The target is the proteasome subunit alpha type-2-like protein of Drosophila lebanonensis. The site spans its N-terminal loop, the helix that follows, and a neighbouring patch of strands and loops.

Target sequence: MSRHRWEFCLTTFSPNGNLAQVEYAAAAASKGETSVGIRARGGVVIATVRWFESQLVDEKSLSNVKIVSENIGMTYSGLEPDFRVLADRARKNAEVYLAKHKERMPTLELVKQMGILLQEYTQSCGVRPFGVFLLFAGWESGRPFLYRIDPSGAYCSFTAAAFGKNAAIGNDYLKSQKCDEMTLDAAIPTAIMALKMGFEGTMSKHDIEVGVCDEKGFSLLNADTIKLYLNSLSDSK

Starting design, a 79-residue minibinder: SEIDELLDEVFEYLREEEYKKAQKVVNKLLKMDLDEDDRRFFKGIKYYIEYKMGTYKQTPEFNQYMSQHMGQIAYEVAQ

A model of the two together, with the target as the first chain:
């Protein structure tokens, strides 16, 4: 297992009698499809593997990388229904903040509010913790931001890491790539390759979602752009 | 590194529910020359092991370390 260097880790409050439920939620998150985040010079990339039977599901109705606000995006590893609930709350929090303060919500402030929400679900009778690791990518004041929140509500910033199913393979790859000095243009194919390393079979443009955050804001790469990156990675092998 | 190898060994023992063996290795890790981030994380693992063995006391320090690290530790054990 690769050791991650956590640059800034905070918790919200004391967890008491729900340690076993946090344990179960973290296990559920660890078995979800792989996600990855890289904080690079000039921006942030987050990406995830998705699985669906394309003939049975409208691709447009499934989004595992979501825009939270103009300058913040999110993805996850774990339980998709839990992610949907949390994405809606993140969007609402950002909307309320903008309405109240007349400025875009800082990424860390959003992460703090979401961490409190997740922590609350470890303490109440009749509820379970959310079974996800959340990744938040943001840009403000000329700087990139990348955070992870786990089912306990604890959050950390990091430079590059993969989470979920087969993440150890991707993390070994990320360590070899010196991600802390990487430009955004290099980080995008690096994130895709980290997902590809643990992917079973041949990865297609429909198997991943990629979000990129820079001074222009957060946006999703289209499938044709993803195909070009995948083709370039195959040529190197 | 030696720290990375021992940490891998700890998580391997935790996945096999070999808590006494994991405890020995993490105690060895805690005696090494560690930066503060590593020391805090390994202390979190120590408390997690005590929790799994049923030998823990729910002190303020135990609660603080578990709340900060339980999510990551449980995630790694499930990997």
């Amino acid at each position: 297992m690769s050791r991650h260097r956590w640059e800034f880790c905070l918790t919200t409050f004391s967890p008491n009698g729900n340690l076993a439920q946090v344990e179960y939620a973290a296990a559920a998150a660890s078995k979800g499809e792989t996600s990855v985040g890289i904080r690079a010079r000039g921006g942030v990339v987050i990406a995830t593997v998705r699985w669906f039977e394309s003939q049975l599901v409208d691709e447009k109705s499934l989004s595992n990388v979501k825009i939270v606000s103009e300058n913040i995006g999110m993805t996850y590893s774990g339980l998709e229904p839990d992610f949907r609930v949390l994405a809606d709350r993140a969007r609402k929090n950002a909307e309320v903040y903008l309405a109240k303060h007349k400025e875009r919500m800082p990424t860390l402030e959003l992460v703090k509010q979401m961490g409190i929400l997740l922590q609350e679900y470890t303490q109440s009778c009749g509820v379970r913790p959310f079974g996800v690791f959340l990744l938040f990518a943001g840009w403000e004041s000329g700087r990139p931001f990348l955070y992870r929140i786990d089912p306990s509500g604890a959050y950390c910033s990091f430079t590059a890491a993969a989470f979920g199913k087969n993440a150890a393979i991707g993390n070994d790859y990320l360590k070899s790539q010196k991600c802390d000095e990487m430009t955004l243009d290099a980080a995008i194919p690096t994130a895709i390759m980290a997902l590809k390393m643990g992917f079973e079979g041949t990865m297609s443009k429909h198997d991943i979602e990629v979000g990129v955050c820079d001074e222009k804001g957060f946006s999703l790469l289209n499938a044709d752009t993803i195909k070009l990156y995948l083709n370039s990675l195959s040529d190197s092998k | 590194s030696e720290i990375d190898e021992l940490l891998d060994e700890v998580f391997e023992y935790l996945r096999e529910e070999e808590y006494k063996k994991a405890q020995k290795v993490v105690n060895k890790l805690l005696k090494m020359d560690l930066d503060e981030d590593d020391r805090r994380f390994f202390k979190g693992i120590k408390y997690y092991i005590e929790y799994k063995m049923g030998t823990y006391k729910q002190t303020p320090e135990f609660n603080q370390y578990m709340s900060q690290h339980m999510g990551q530790i449980a995630y790694e054990v499930a990997q």

All structures and binding effects here are computed, so experiments might show something different. Each candidate is built on the baseline, meaning the best design so far, and replacements are always in the binder.

The first candidate is Y75F in helix 4, where the tyrosine rests against target S30, F133, F163 and G164 and hydrogen bonds to the G164 backbone. Predicted affinity is about the same. Phenylalanine keeps the aromatic contacts and trades G164 for target A167, whose backbone also gains a bond from binder Q79. The hydroxyl seems dispensable, but the baseline stays.

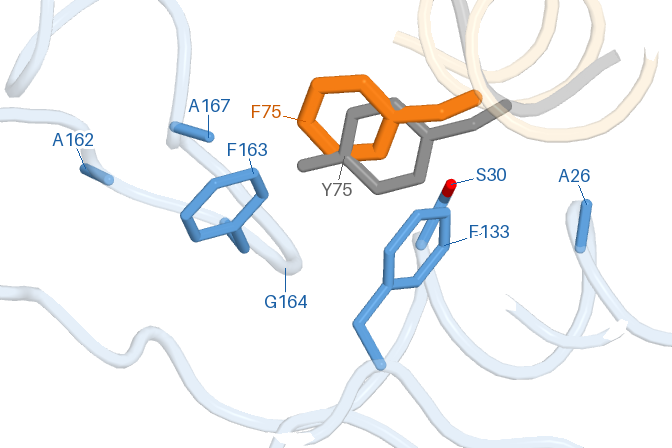
Y75F near target S30, F133 and F163, with the old side chain gray, the new one orange and target residues blue. Throughout, dashed lines are the polar contacts of just the one model drawn; only those that persist from model to model count as bonds in the text.

Next is M70V, replacing a helix 4 methionine that lies across target L19, V22 and E23. It comes out ahead in the prediction and becomes the baseline. Valine touches only L19, so added contact is not the explanation, though a shorter, less flexible side chain may cost less to hold in place.

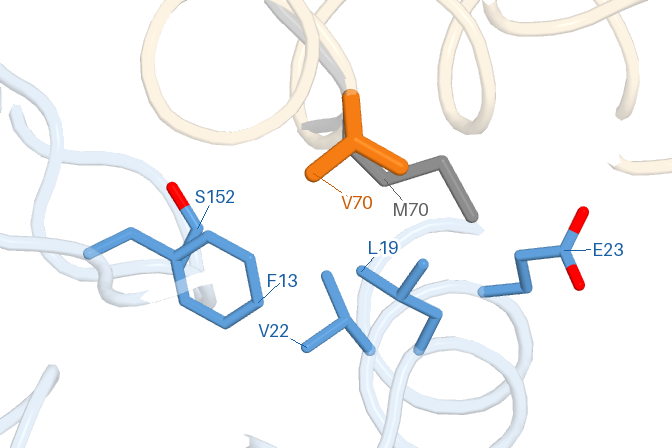
M70V beside target L19, V22 and E23.

F11Y adds a hydroxyl to a helix 1 ring that leans on target M1. The ranking hardly moves, and F11 stays. Tyrosine has no steady target contact, while binder Y51 and H69 pick up target P15 and W6 respectively, possibly compensating.

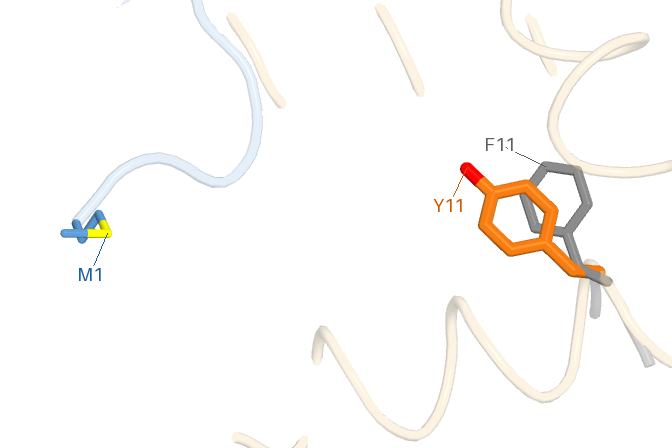
F11Y with target M1.

Y75R puts arginine in place of the ring that meets target S30, F133 and F163 and bonds to G164. The predicted loss is large, and the binder cannot be placed reliably. A flexible, charged side chain is probably a poor substitute in this aromatic patch.

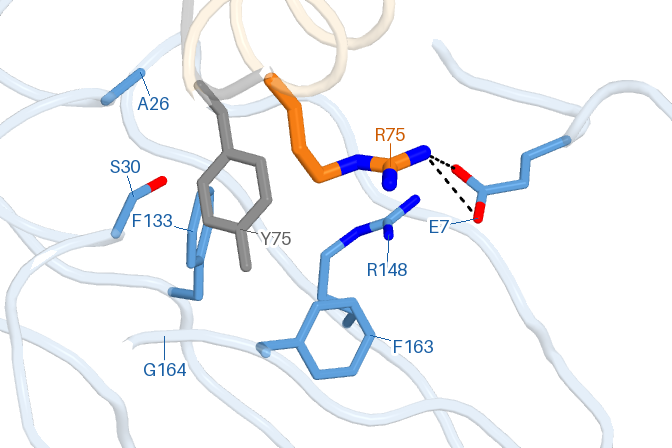
Y75R among target S30, F133, R148 and F163.

Y51F and A74N come together. Y51 in helix 3 touches target L19, and A74 in helix 4 sits against target E23. The candidate ranks far worse, with no dependable binding arrangement. Losing the hydroxyl or crowding position 74 could be responsible, and the pair cannot tell us which.

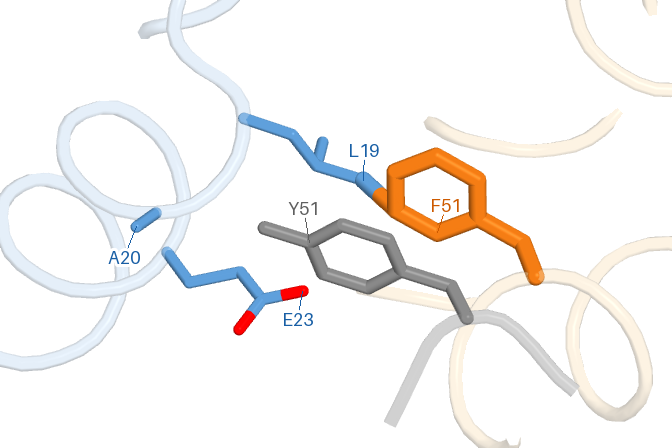
Y51F beside target L19, A20 and E23.

Q72E makes an acid of the helix 4 glutamine that hydrogen bonds to target R148. The prediction is essentially level, so Q72 remains. Glutamate forms salt bridges with target R5 and R148 and a hydrogen bond to W6, but the cost of stripping water from those charges may cancel the benefit.

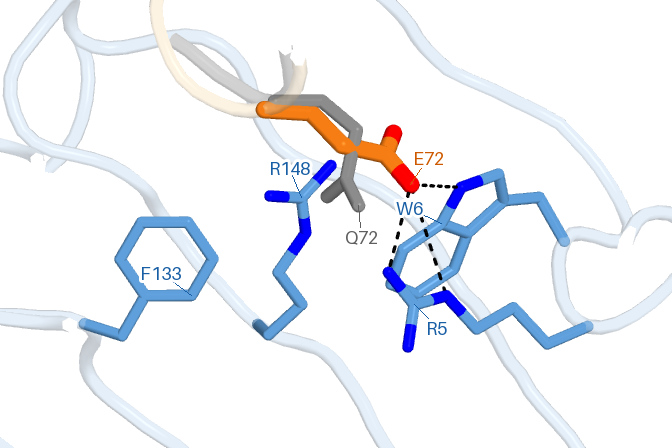
Q72E with target R5, W6 and R148.

N63D and A74S alter helix 4 residues that touch target P15 and E23 respectively. There is no appreciable predicted gain or loss, and neither is kept. Both contacts survive, suggesting that serine is small enough for position 74.

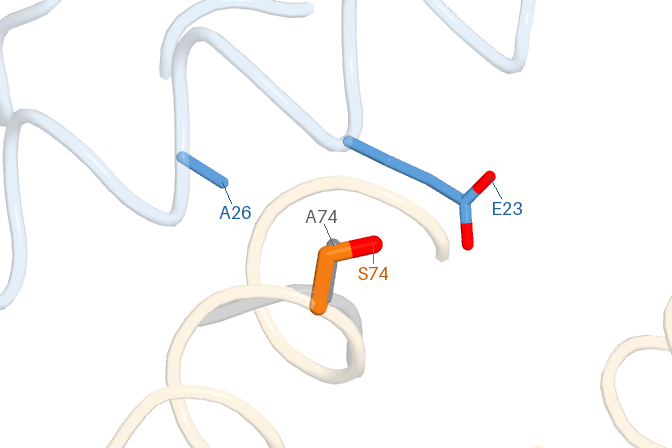
A74S next to target E23 and A26.

Y75H sets an imidazole where tyrosine meets target S30, F133, F163 and the G164 backbone. Predicted affinity is higher, and H75 joins V70 in the baseline. Histidine preserves the packing and the hydrogen bond, while binder Q79 gains a bond to the target A167 backbone. That bond also appears with Y75F, so a likelier explanation is that a compact ring able to hydrogen bond fits especially well.

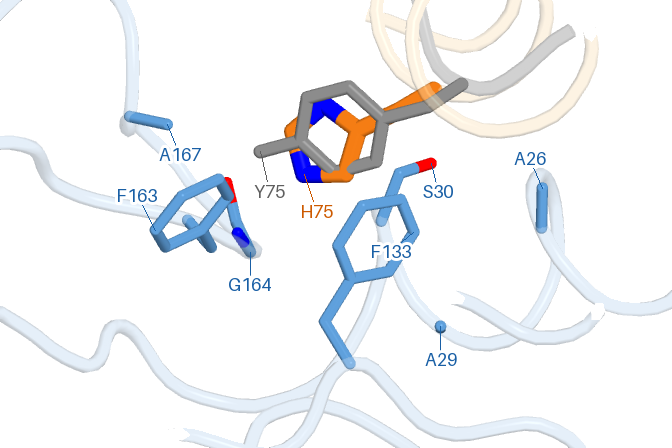
Y75H among target S30, F133, F163 and G164.

S67K lengthens a helix 4 residue whose backbone hydrogen bonds to target S152. It ranks about even with the baseline and is set aside. Lysine keeps that bond and reaches target Q119, a contact that apparently adds little.

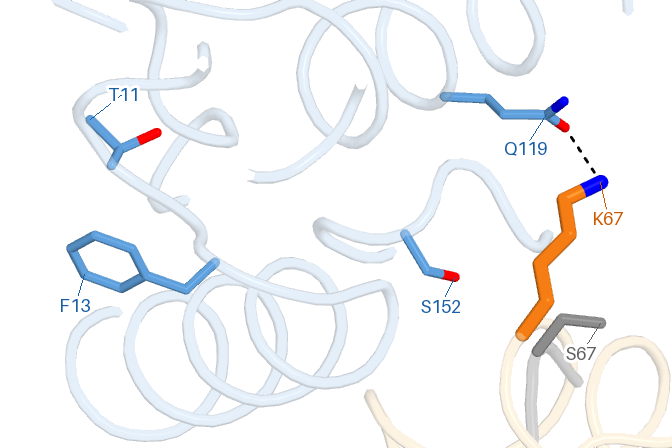
S67K near target F13, Q119 and S152.

A74D introduces a carboxylate where alanine lies against target E23. This candidate comes out far behind in the prediction, without a trustworthy pose. Extra bulk and repulsion from the target glutamate are plausible causes, consistent with the earlier pairs containing serine and asparagine.

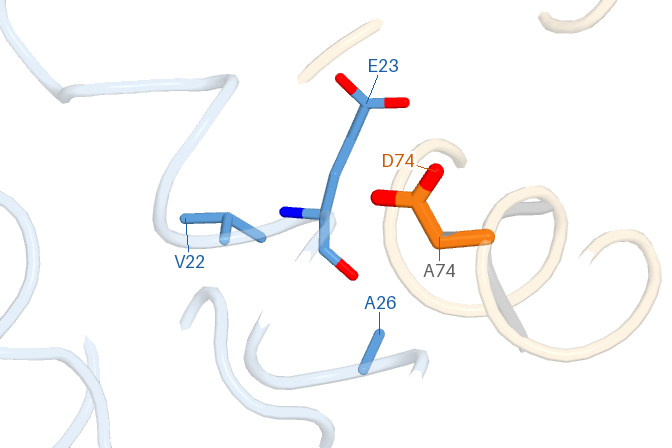
A74D laid onto the earlier design's pose, beside target V22, E23 and A26.

E76N shortens and neutralizes a helix 4 residue touching target M1. Predicted affinity barely changes, and E76 is retained. Asparagine makes no lasting target contact, so the original one probably matters little.

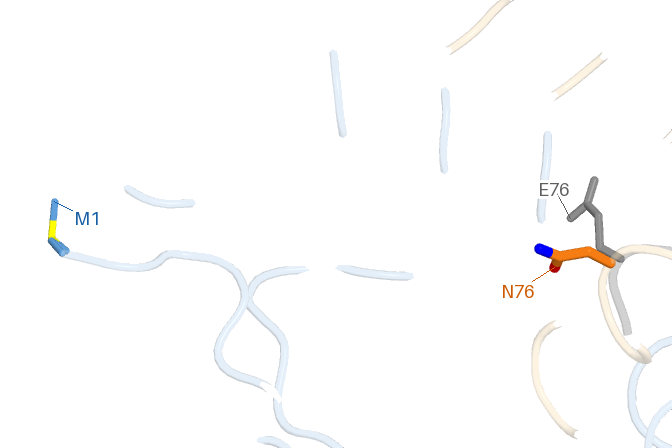
E76N with target M1.

In helix 1, D8S replaces an aspartate that hydrogen bonds to the backbone of target M1. The result is a near tie in the prediction, leaving the baseline as it is. Serine loses the bond, which may be worth little at a mobile chain end.

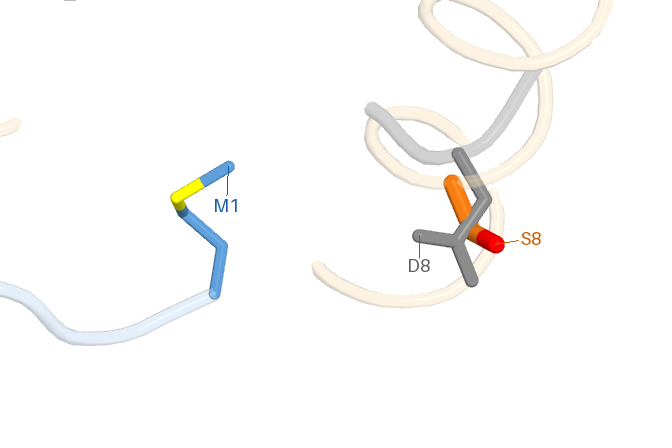
D8S with target M1.

Y51I puts a branched aliphatic residue in helix 3, where the baseline's tyrosine touches target L19 and bonds to the A20 backbone. A large predicted loss follows. The binder adopts a different pose, with isoleucine against target Y24, A27 and A28, which suggests that tyrosine helps set the original alignment.

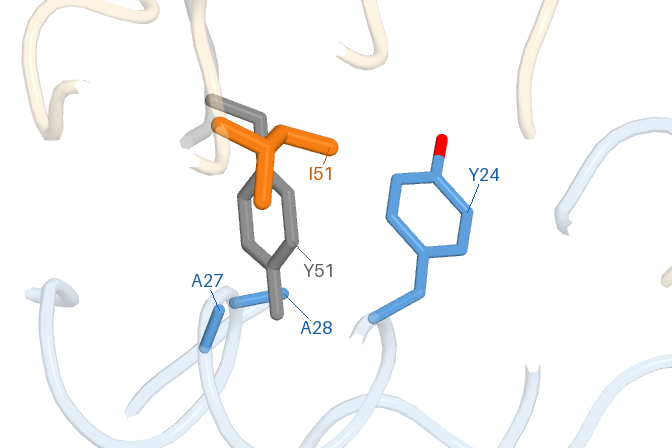
Y51I near target Y24, A27 and A28, with the old binder laid onto the new pose.

H69N and G71A are paired in helix 4. H69 has no steady target partner, and G71 only grazes target A26, F133 and D150. The candidate ranks far better, and both replacements enter the baseline. N69 still lacks a steady contact, whereas A71 settles against F133 and D150. Binder Q72 gains contact with target H4 and binder Q79 bonds to the target N166 backbone, while binder S67 loses its bond to target S152. Alanine plausibly fills a small gap and steadies the helix, but neither replacement is tested alone, so the credit belongs to the pair.

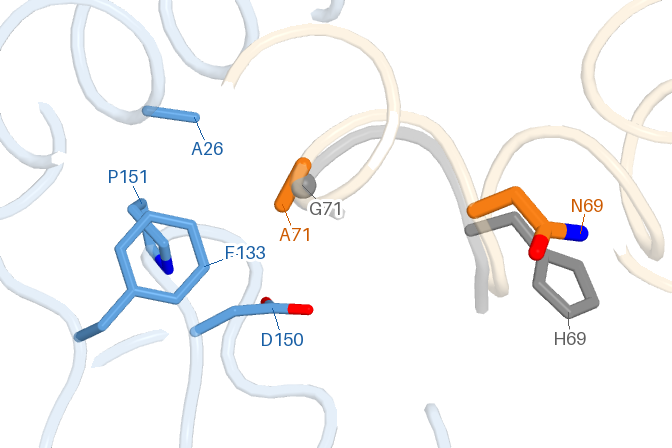
G71A and H69N, with target A26, F133, D150 and P151.

Y48L and E76K change a helix 3 tyrosine that touches and hydrogen bonds to target E23, along with the glutamate beside target M1. Predicted affinity is much lower, and no reliable pose emerges. Leucine cannot supply that bond, and lysine may be repelled by the target's basic N-terminal stretch. The tolerance of E76N casts suspicion on Y48L, but it does not test a charge reversal.

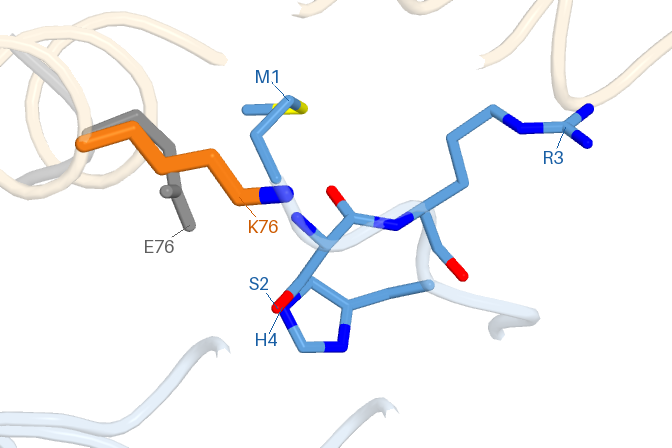
E76K laid onto the earlier design's pose, near target M1, S2, R3 and H4.

D8L puts a hydrophobic side chain in place of the aspartate bonded to the target M1 backbone. It comes out neither clearly ahead nor behind in the prediction, and D8 stays. Like serine, leucine finds no steady contact, again implying that this position contributes little.

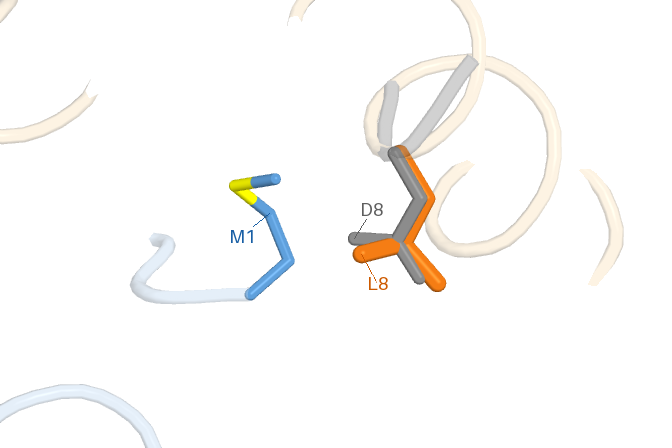
D8L with target M1.

The best design carries M70V, Y75H, H69N and G71A. It ranks far better than the start, and its interface is predicted with confidence.

Final sequence: SEIDELLDEVFEYLREEEYKKAQKVVNKLLKMDLDEDDRRFFKGIKYYIEYKMGTYKQTPEFNQYMSQNVAQIAHEVAQ

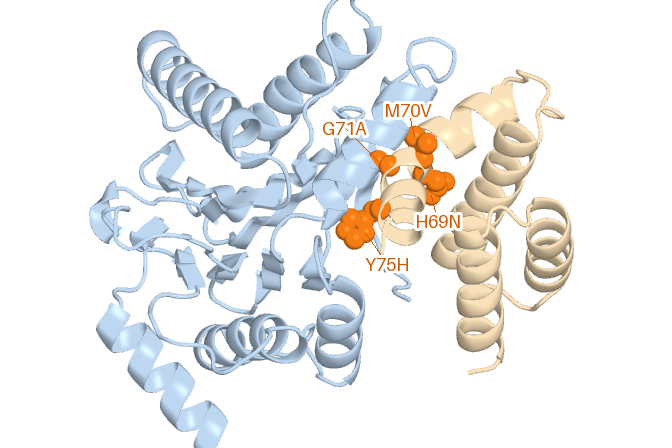
The final complex, with the target pale blue, the binder pale orange and side chains that differ from the start as orange spheres.

For this target, the predictions favor a binder whose helix 4 fits closely through compact side chains. That means valine at 70 against target L19, a small uncharged residue at 74 against target E23, and a ring at 75 against target F133 and F163, with histidine the best of those tried. Alanine at 71, facing target F133 and D150, is favored in combination with asparagine at 69.

In helix 3, they support keeping Y51 by target L19 and, less certainly, Y48 by target E23. The modelled interface also has salt bridges from binder K52 to target E23, and from binder D4, D35 and D38 to the target's R3 and R5 pair, though no candidate tests them. Individual contacts with target M1 look expendable, and extra ones from binder positions 67 and 72 bring no predicted gain. The replacements to avoid are arginine at 75, aspartate at 74 and isoleucine at 51, along with the combinations Y51F with A74N and Y48L with E76K.